Student: The starting design is a nanobody with this sequence: EVQLVESGGGLVQPGRSLTLSCAASGFTFSRSLMGWYRQAPGKQRELVAAIHIAITQYADSVKGRFTISRDNAKNSIYLQMNSLRPEDTALYYCARFPQPFSPNYGDYWGQGTQVTVSS

Its target is a nucleotide pyrophosphohydrolase from Cyanobacteriota, or possibly one domain of it: MTAIGIKPSTFLPQGLRLERTNNLTLFKFTNELGERMQTLLDKKKDDQLTPDETLELEAIGELDDIFSYINAVIMAEAANAHS

Predicted starting complex, target first:
């Protein structure tokens, strides 16, 4: 993996898992991607990210934001269906 | 344990303003997608506003009148509601949306704070 401007979609094949809870299907990171993100966040706290790791963390963070928004929409639609 | 506590609701006249607050605890606040929902009697619950690190989003019916904001030091989000209309009358809920990075997924809602806009 060697690229400037790592795309969030790079992580989809191995980073997405669907979890069913309370009759909802929600987007979640795989354990592997979650652990990788945590490692990068710990490095950031110690000011030890390489330039490539900075790009990687940014891409994973953007994917986290996208999935979070999708989950918010899923929750809102489910609340309307059950209210 | 996740807790969301709303406050700031009340009875106001049309055209006036209110600020709603939501104090959060029991999770890593600074990266959470948070927001406000509302539900009027006999109507569907709707998303009003959402906030994440660099992103805000608003329902079309409130754009330009409502502003969501976040204070990470106080683990709080706020909803500034200006130019209130009778159709804004609803029970307003603070919400934490499920996080793909966090291991704790689920529905996290407060108990709600009532906003009533009436002459």
């Amino acid at each position: 993996m060697t690229a400037i401007g790592i795309k969030p979609s790079t992580f989809l094949p191995q980073g997405l898992r669907l979890e069913r809870t309370n009759n909802l299907t929600l987007f979640k990171f795989t354990n592997e991607l979650g652990e990788r993100m945590q490692t990068l966040l710990d490095k950031k706290k110690d000011d030890q990210l390489t330039p490539d790791e900075t790009l990687e963390l940014e891409a994973i963070g953007e994917l986290d934001d996208i999935f979070s928004y999708i989950n918010a929409v899923i929750m809102a639609e489910a609340a309307n269906a059950h209210s | 344990e996740v807790q969301l506590v709303e406050s700031g609701g009340g009875l106001v006249q049309p055209g006036r303003s209110l600020t709603l607050s939501c104090a959060a605890s029991g999770f890593t606040f600074s990266r959470s997608l948070m927001g406000w929902y509302r539900q009027a009697p006999g109507k569907q619950r709707e998303l009003v506003a959402a906030i994440h690190i660099a992103i805000t989003q608003y329902a079309d019916s409130v754009k330009g009148r409502f502003t969501i904001s976040r204070d990470n030091a106080k683990n709080s989000i706020y909803l500034q509601m200006n130019s209130l209309r009778p159709e804004d009358t609803a029970l307003y809920y603070c919400a934490r949306f499920p996080q793909p990075f966090s291991p704790n997924y689920g529905d996290y809602w407060g108990q709600g704070t009532q906003v009533t806009v009436s002459s």

How does the nanobody sit?

Tutor: Its CDR3 loop lays Pro98, Pro100 and Phe101 against target strand and helix residues. Binder Leu33, His52 and Gln57 meet the target helix around Asp65 and Tyr69, while framework Tyr37, Gln44 and Trp109 touch it farther along. Numbering is sequential along each chain, with no antibody scheme. All structures and binding effects here are model predictions, not experimental findings.

Student: Take that design as the reference. Binder His52 hydrogen-bonds to target Asp65, and Phe101 lies against target Phe29, Gly34, Met37, Gln38 and Leu41. Is p.His52Arg with p.Phe101Tyr expected to increase affinity?

Tutor: Yes, a large increase is expected, and this mutant becomes the reference. Arg52 forms a salt bridge with target Asp65, Tyr101 rests only against target Gly34, and binder Tyr108 reaches target Met75. Charge pairing may help, but neither change can be credited alone.

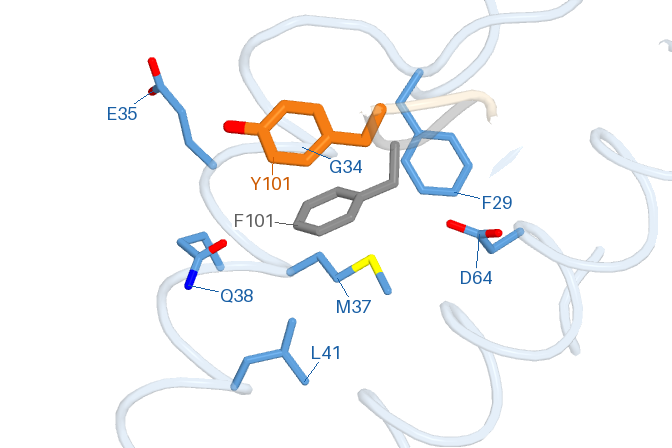
The p.Phe101Tyr change, old side chain gray and new orange, with target residues including Phe29, Gly34 and Gln38 in blue. Dashes in these pictures mark polar contacts in a single prediction; the text goes by what most predictions agree on, which may be fewer bonds.

Student: Binder Pro100 touches target Lys28, Phe29, Asp64 and Phe67, and Tyr101 touches target Gly34. How does p.Pro100Gly with p.Tyr101Gly change affinity?

Tutor: It probably lowers it, according to the model. The backbone hydrogen bond to target Phe29 survives, but both rings and their packing are gone. The glycines may also loosen the loop.

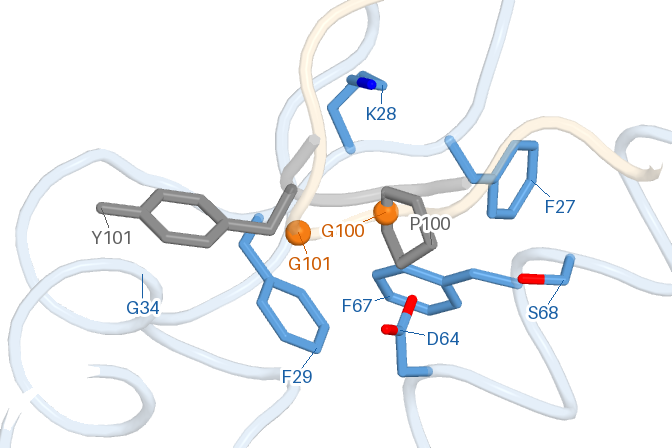
The p.Pro100Gly and p.Tyr101Gly changes beside target Phe29, Asp64 and Phe67.

Student: Binder Gln57 hydrogen-bonds to target Tyr69, while Pro98 sits against target Leu26, Asn71 and Met75. Would p.Gln57Ser with p.Pro98Arg disrupt binding?

Tutor: Yes, severe disruption is predicted, and the binder cannot be placed reliably. Arginine may be too long and charged for the proline's site, though the shorter serine could also contribute.

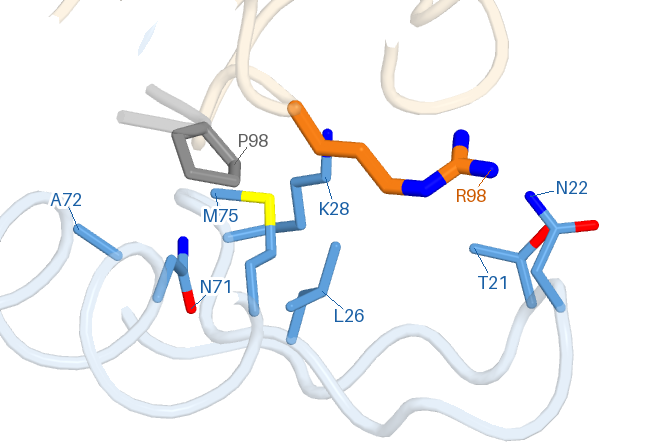
The p.Pro98Arg change near target Leu26, Asn71 and Met75.

Student: Binder Pro98 also makes a backbone hydrogen bond to target Asn71, and Tyr101 still meets target Gly34. Does p.Pro98Gly with p.Tyr101Trp do anything to binding at all?

Tutor: Yes, it greatly weakens predicted binding. With no dependable complex to inspect, a floppier loop and an oversized ring are only possible explanations.

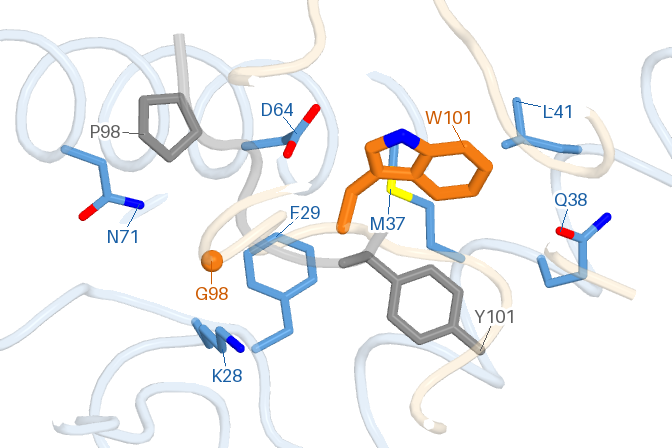
The p.Pro98Gly and p.Tyr101Trp changes with target Phe29, Met37 and Asn71.

Student: Binder Phe97 covers target Ser68, Tyr69 and Ala72. Is p.Phe97Ile expected to increase affinity?

Tutor: Yes, an increase is expected, and the change joins the reference. Ile97 contacts target Asn71, Ala72 and Met75. Binder Arg52 adds a salt bridge to target Asp64, and Tyr108 reaches target Leu24. This change comes alone, so it earns the credit: a compact, branched hydrophobic side chain probably seats better against this helix.

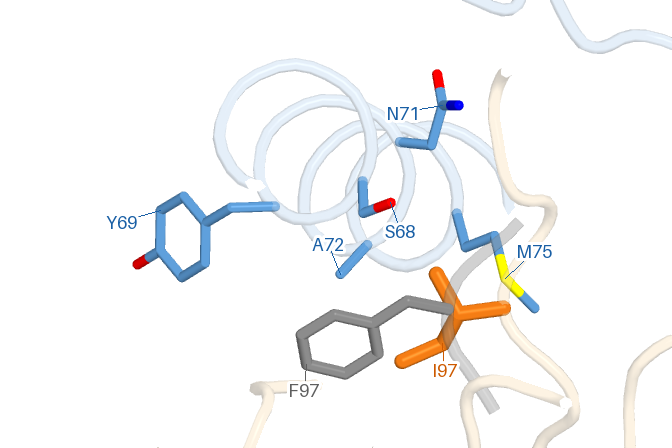
The p.Phe97Ile change beside target Asn71, Ala72 and Met75.

Student: Binder Arg52 now pairs with target Asp64 and Asp65, while Arg96 only grazes target Met75. How does p.Arg52Leu with p.Arg96Lys change affinity?

Tutor: Predicted affinity drops. Leu52 touches target Asp65 and Tyr69 without salt bridges, Lys96 makes no lasting contact, and CDR3 loses backbone hydrogen bonds to target Lys28. The acidic patch plausibly prefers a polar partner.

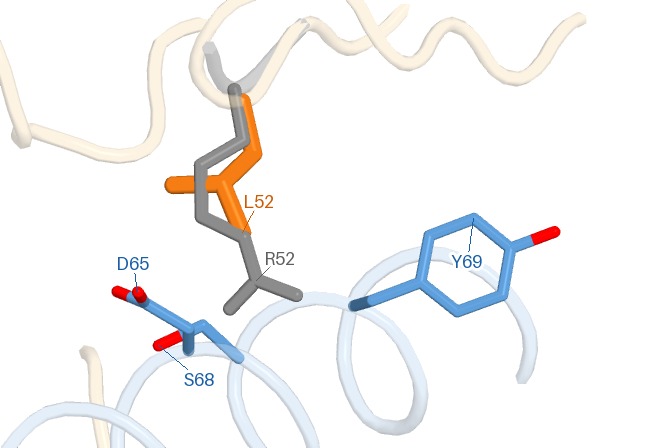
The p.Arg52Leu change near target Asp65, Ser68 and Tyr69, with the old binder laid onto the new pose.

Student: Binder Ile97 rests against target Asn71, Ala72 and Met75, and Asn104 hydrogen-bonds to target Glu19 and Lys28. Would p.Ile97Asn with p.Asn104Ser disrupt binding?

Tutor: Yes, modelled binding suffers badly, and no trustworthy arrangement emerges. Polar asparagine probably suits the hydrophobic patch poorly, and serine may be too short to keep the hydrogen bonds.

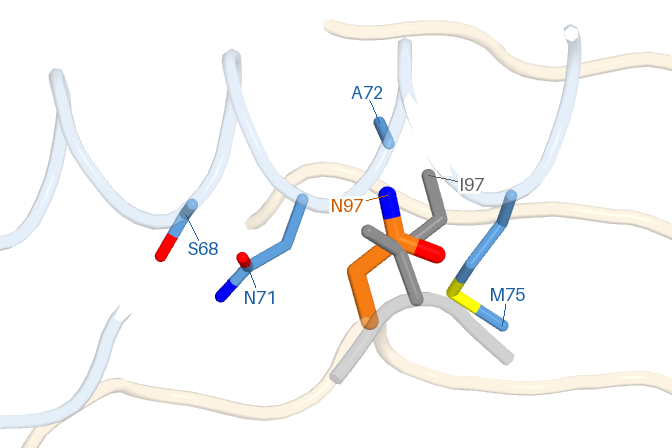
The p.Ile97Asn change with target Asn71, Ala72 and Met75.

Student: Binder Ile97 has those same contacts, and the backbone of Ser102 hydrogen-bonds to target Lys28. Does p.Ile97Leu with p.Ser102Arg do anything to binding?

Tutor: Yes, it sharply weakens computed binding. Leu97 keeps target Ala72 and Met75 but loses Asn71, and binder Pro98 loses its hydrogen bond to that asparagine. Arg102 retains the backbone bond. Isoleucine's branching near the backbone may matter, although arginine's bulk could be responsible too.

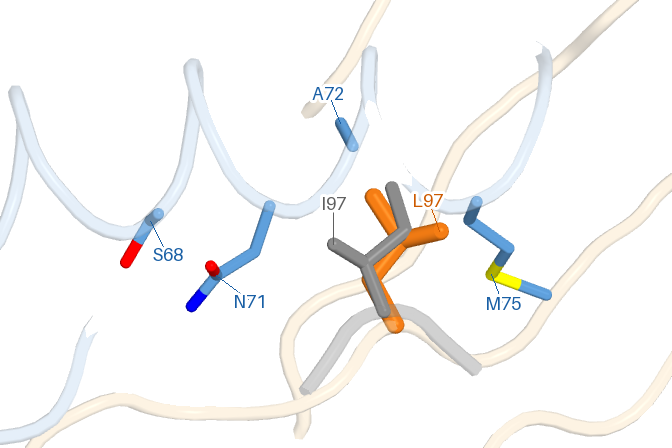
The p.Ile97Leu change near target Ser68, Asn71 and Met75.

Student: Starting from the same contacts, is p.Ile97Met with p.Ser102Trp expected to increase affinity?

Tutor: No, a large decrease is expected. Trp102 keeps the backbone bond, but Met97 also misses target Asn71, and binder Tyr108 leaves target Leu24 and Met75. Hydrophobicity alone may not suffice at position 97, though again a bulky residue at 102 clouds the comparison.

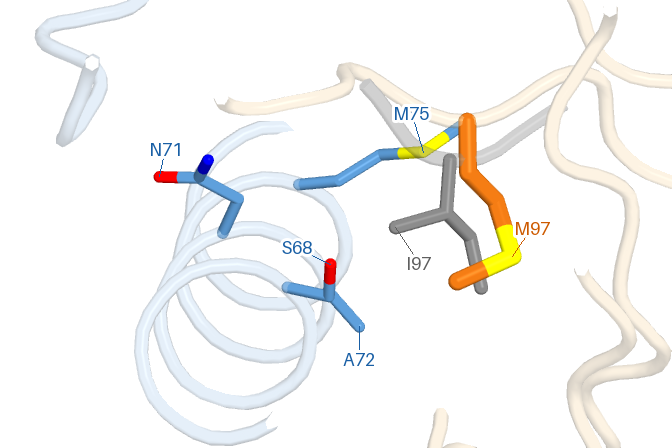
The p.Ile97Met change beside target Asn71, Ala72 and Met75.

Student: Binder Arg52 bridges to target Asp64 and Asp65, and Asn104 bonds to target Glu19 and Lys28. How does p.Arg52His with p.Asn104Asp change affinity?

Tutor: It probably raises it, by the prediction, and both changes enter the reference. The restored His52 hydrogen-bonds to target Asp65. Asp104 hydrogen-bonds to target Thr21, though it lies near the like charge of Glu19. Binder Gln99 gains target Asp64 and Ser68, and Leu33 gains target Tyr69. Those gains may offset the lost salt bridges, but the contacts do not clearly explain the result.

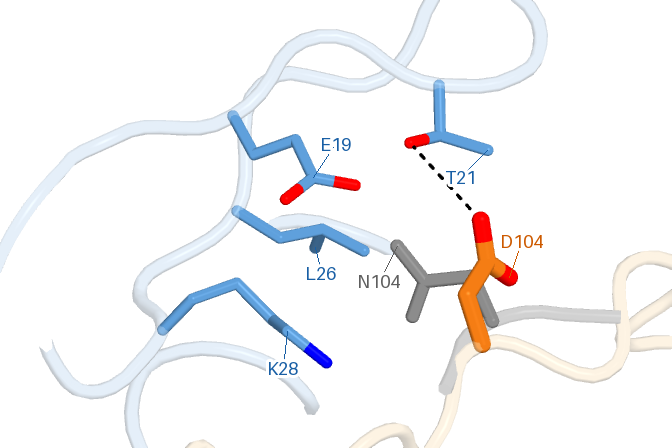
The p.Asn104Asp change with target Glu19, Thr21 and Lys28.

Student: Binder Pro100 now nestles among target Phe27, Lys28, Phe29, Asp64, Phe67 and Ser68. Tyr101 touches target Phe29, Gly34, Met37 and Leu41 and hydrogen-bonds to Gln38. Would p.Pro100Gly with p.Tyr101Gly disrupt binding in this reference?

Tutor: Yes, predicted binding weakens. Gly100 makes backbone hydrogen bonds to target Phe29 and Asp64, but Gly101 hardly reaches either. Backbone bonds apparently cannot replace the surface that the rings bury.

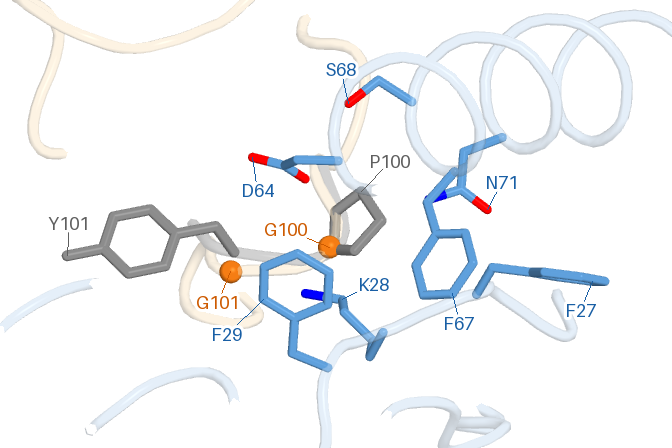
The p.Pro100Gly and p.Tyr101Gly changes near target Phe27, Phe29 and Phe67.

Student: Binder Leu33 leans on target Ser68 and Tyr69, while Gly106 just brushes target Asn22. Does p.Leu33Phe with p.Gly106Ala do anything to binding?

Tutor: Yes, it weakens it in the model. Phe33 keeps only target Ser68, binder Ala50 also loses target Tyr69, and Ala106 has no stable contact. The larger ring may fit the helix less well, or alanine may restrict the loop.

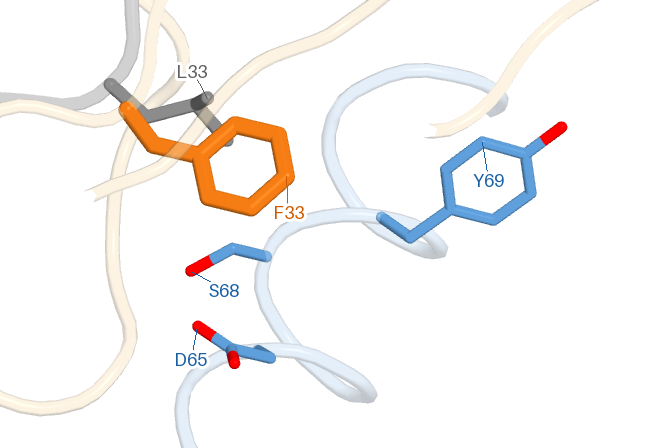
The p.Leu33Phe change beside target Asp65, Ser68 and Tyr69.

Student: Binder His52 bonds to target Asp65, and Pro100 sits by target Phe29 and Phe67. Is p.His52Val with p.Pro100Tyr expected to increase affinity?

Tutor: No, a steep decrease is expected, with the binder's placement left uncertain. Valine cannot make histidine's hydrogen bond, and tyrosine may overfill the proline's site.

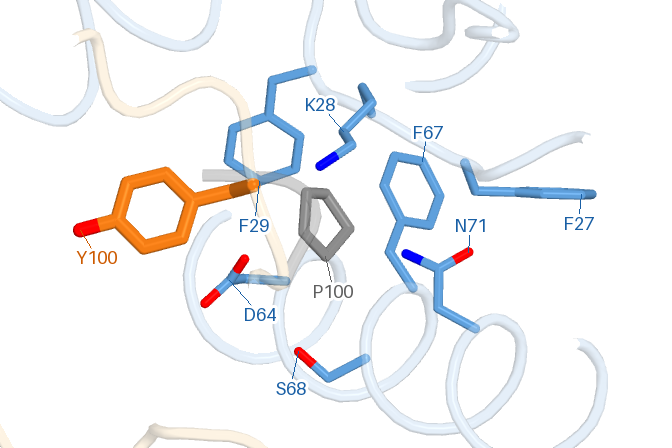
The p.Pro100Tyr change with target Phe29, Asp64 and Phe67.

Student: Binder Pro100 occupies that same site, and Tyr101 hydrogen-bonds to target Gln38. How does p.Pro100Val with p.Tyr101Phe change affinity?

Tutor: It is predicted to lower it. Both new residues keep much the same packing, but Phe101 lacks the hydroxyl for that bond, and binder Leu33 and Ala50 lose target Tyr69. The cost could come from the missing hydroxyl, the loss of proline's rigidity, or both.

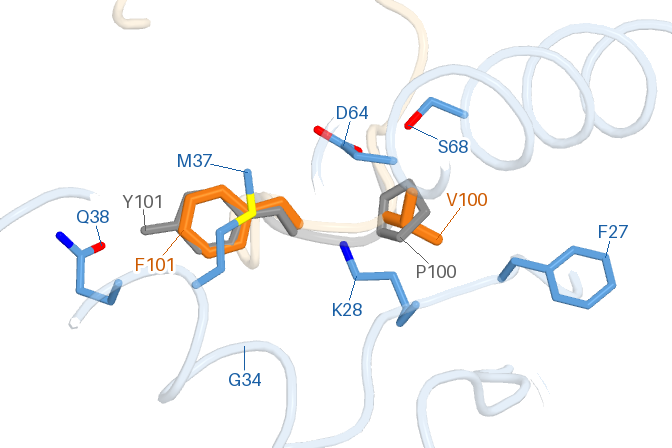
The p.Pro100Val and p.Tyr101Phe changes near target Phe27, Gln38 and Asp64.

Student: Binder Pro98 touches target Leu26 and Met75 and bonds to Asn71, while Tyr108 covers target Leu24 and Met75. Would p.Pro98Asn with p.Tyr108Lys disrupt binding?

Tutor: Yes, heavy disruption is predicted, and no reliable structure results. Both changes put more polar groups where the target offers leucine and methionine, which is a likely mismatch.

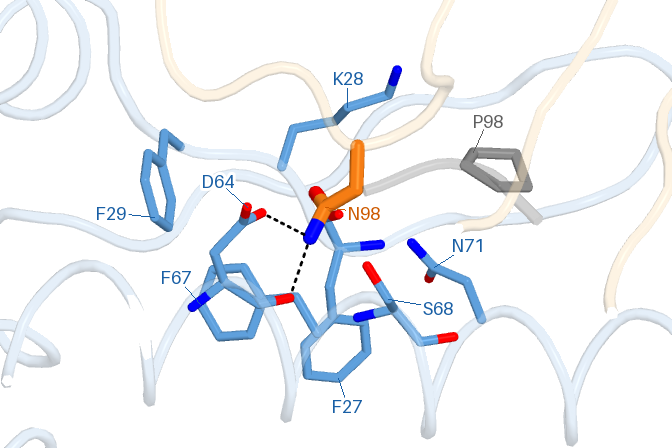
The p.Pro98Asn change with target Phe27, Lys28 and Asn71.

Student: Binder Arg96 skims target Met75, and Pro98 has the contacts just described. Does p.Arg96Leu with p.Pro98Phe do anything to binding?

Tutor: Yes, computed binding is far weaker, again without a credible complex. Phenylalanine is hydrophobic, so proline's shape and backbone constraint may be what count. Each replacement of Pro98 comes with another change, however, so that remains an inference.

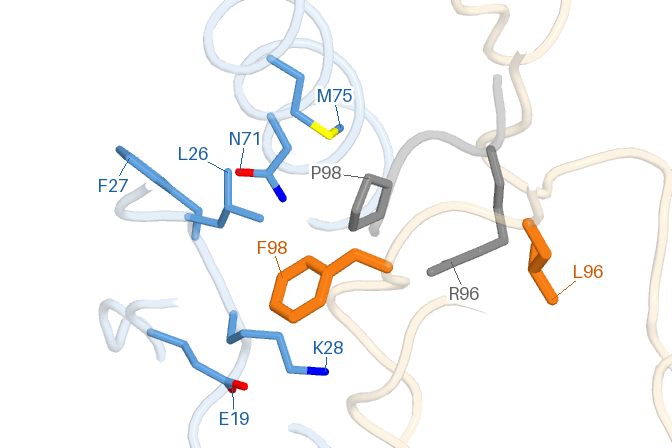
The p.Arg96Leu and p.Pro98Phe changes beside target Leu26, Asn71 and Met75.

Student: Binder Pro100 meets target Phe29 and Phe67, and Tyr101 lies along target Gly34, Met37 and Leu41. Is p.Pro100Val with p.Tyr101Arg expected to increase affinity?

Tutor: No, a large decrease is expected. Val100 keeps most contacts, and Arg101 hydrogen-bonds to target Gln38 but loses Gly34 and Leu41. The same valine paired with Phe101 fares less badly, suggesting that this largely nonpolar site prefers an aromatic ring to a charged chain.

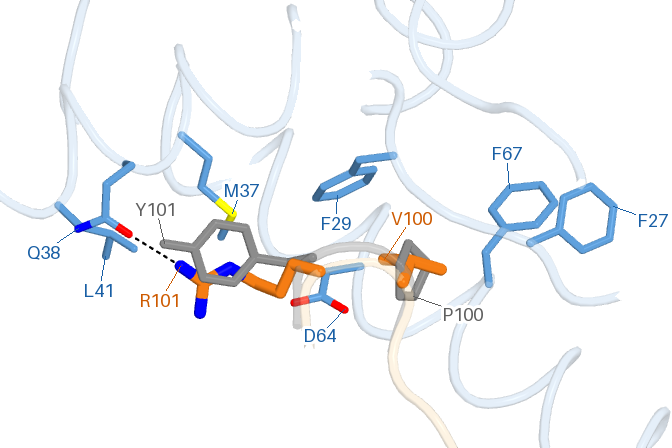
The p.Pro100Val and p.Tyr101Arg changes near target Phe29, Gln38 and Leu41.

Student: Binder Ser102 bonds to target Lys28 through its backbone. How does p.Ser102Asp change affinity?

Tutor: Modelled affinity falls. The backbone bond remains, but binder Gln99 loses target Asp64 and Ser68, and Leu33 loses target Tyr69. The local contact does not explain this; perhaps the added charge shifts the loop.

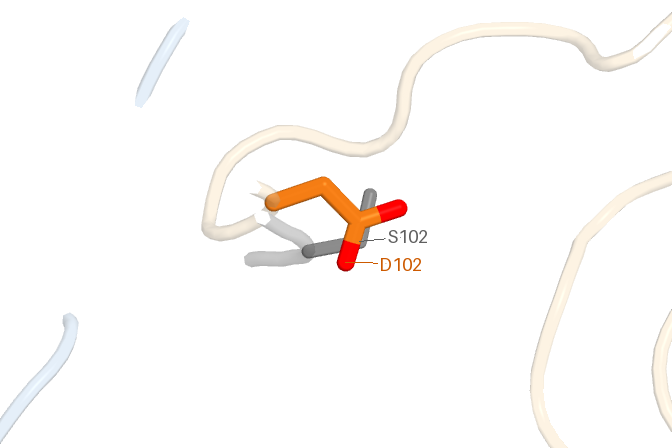
The p.Ser102Asp change, with no target residue close enough to be drawn.

Student: Which design ranks highest overall?

Tutor: The current reference, which differs from the start by p.Phe97Ile, p.Phe101Tyr and p.Asn104Asp. It is predicted to bind far better than the start, with moderate confidence in its interface. Its sequence is: EVQLVESGGGLVQPGRSLTLSCAASGFTFSRSLMGWYRQAPGKQRELVAAIHIAITQYADSVKGRFTISRDNAKNSIYLQMNSLRPEDTALYYCARIPQPYSPDYGDYWGQGTQVTVSS

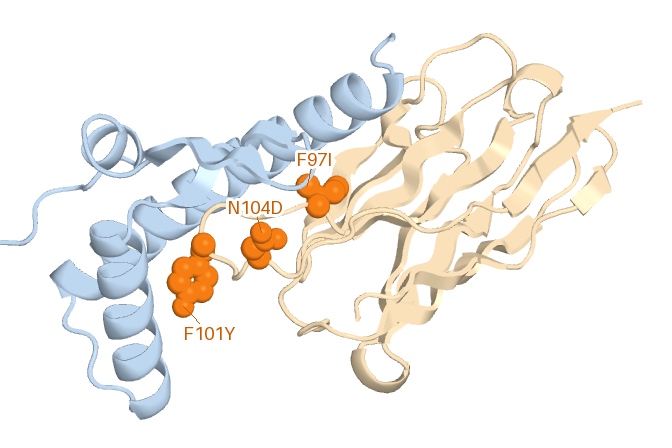
The whole final complex, target pale blue and binder pale orange, with side chains that differ from the start as orange spheres.

Student: What does this target want from a binder?

Tutor: The predictions favor a closely fitted CDR3. That means isoleucine at 97 against target Asn71, Ala72 and Met75, prolines at 98 and 100 where strand meets helix, and an aromatic ring at 101, preferably tyrosine, which can hydrogen-bond to target Gln38.

Around that core, they favor a small, neutral serine at 102, aspartate at 104 together with histidine at 52, leucine at 33, and tyrosine at 108 over target Leu24 and Met75. They disfavor glycines in place of the loop's rings, bulky replacements for its prolines, strongly polar groups against the target's Met75 patch, and nonpolar residues facing its Asp65. Most of these preferences rest on paired changes; the most direct evidence is for isoleucine over phenylalanine at 97 and serine over aspartate at 102.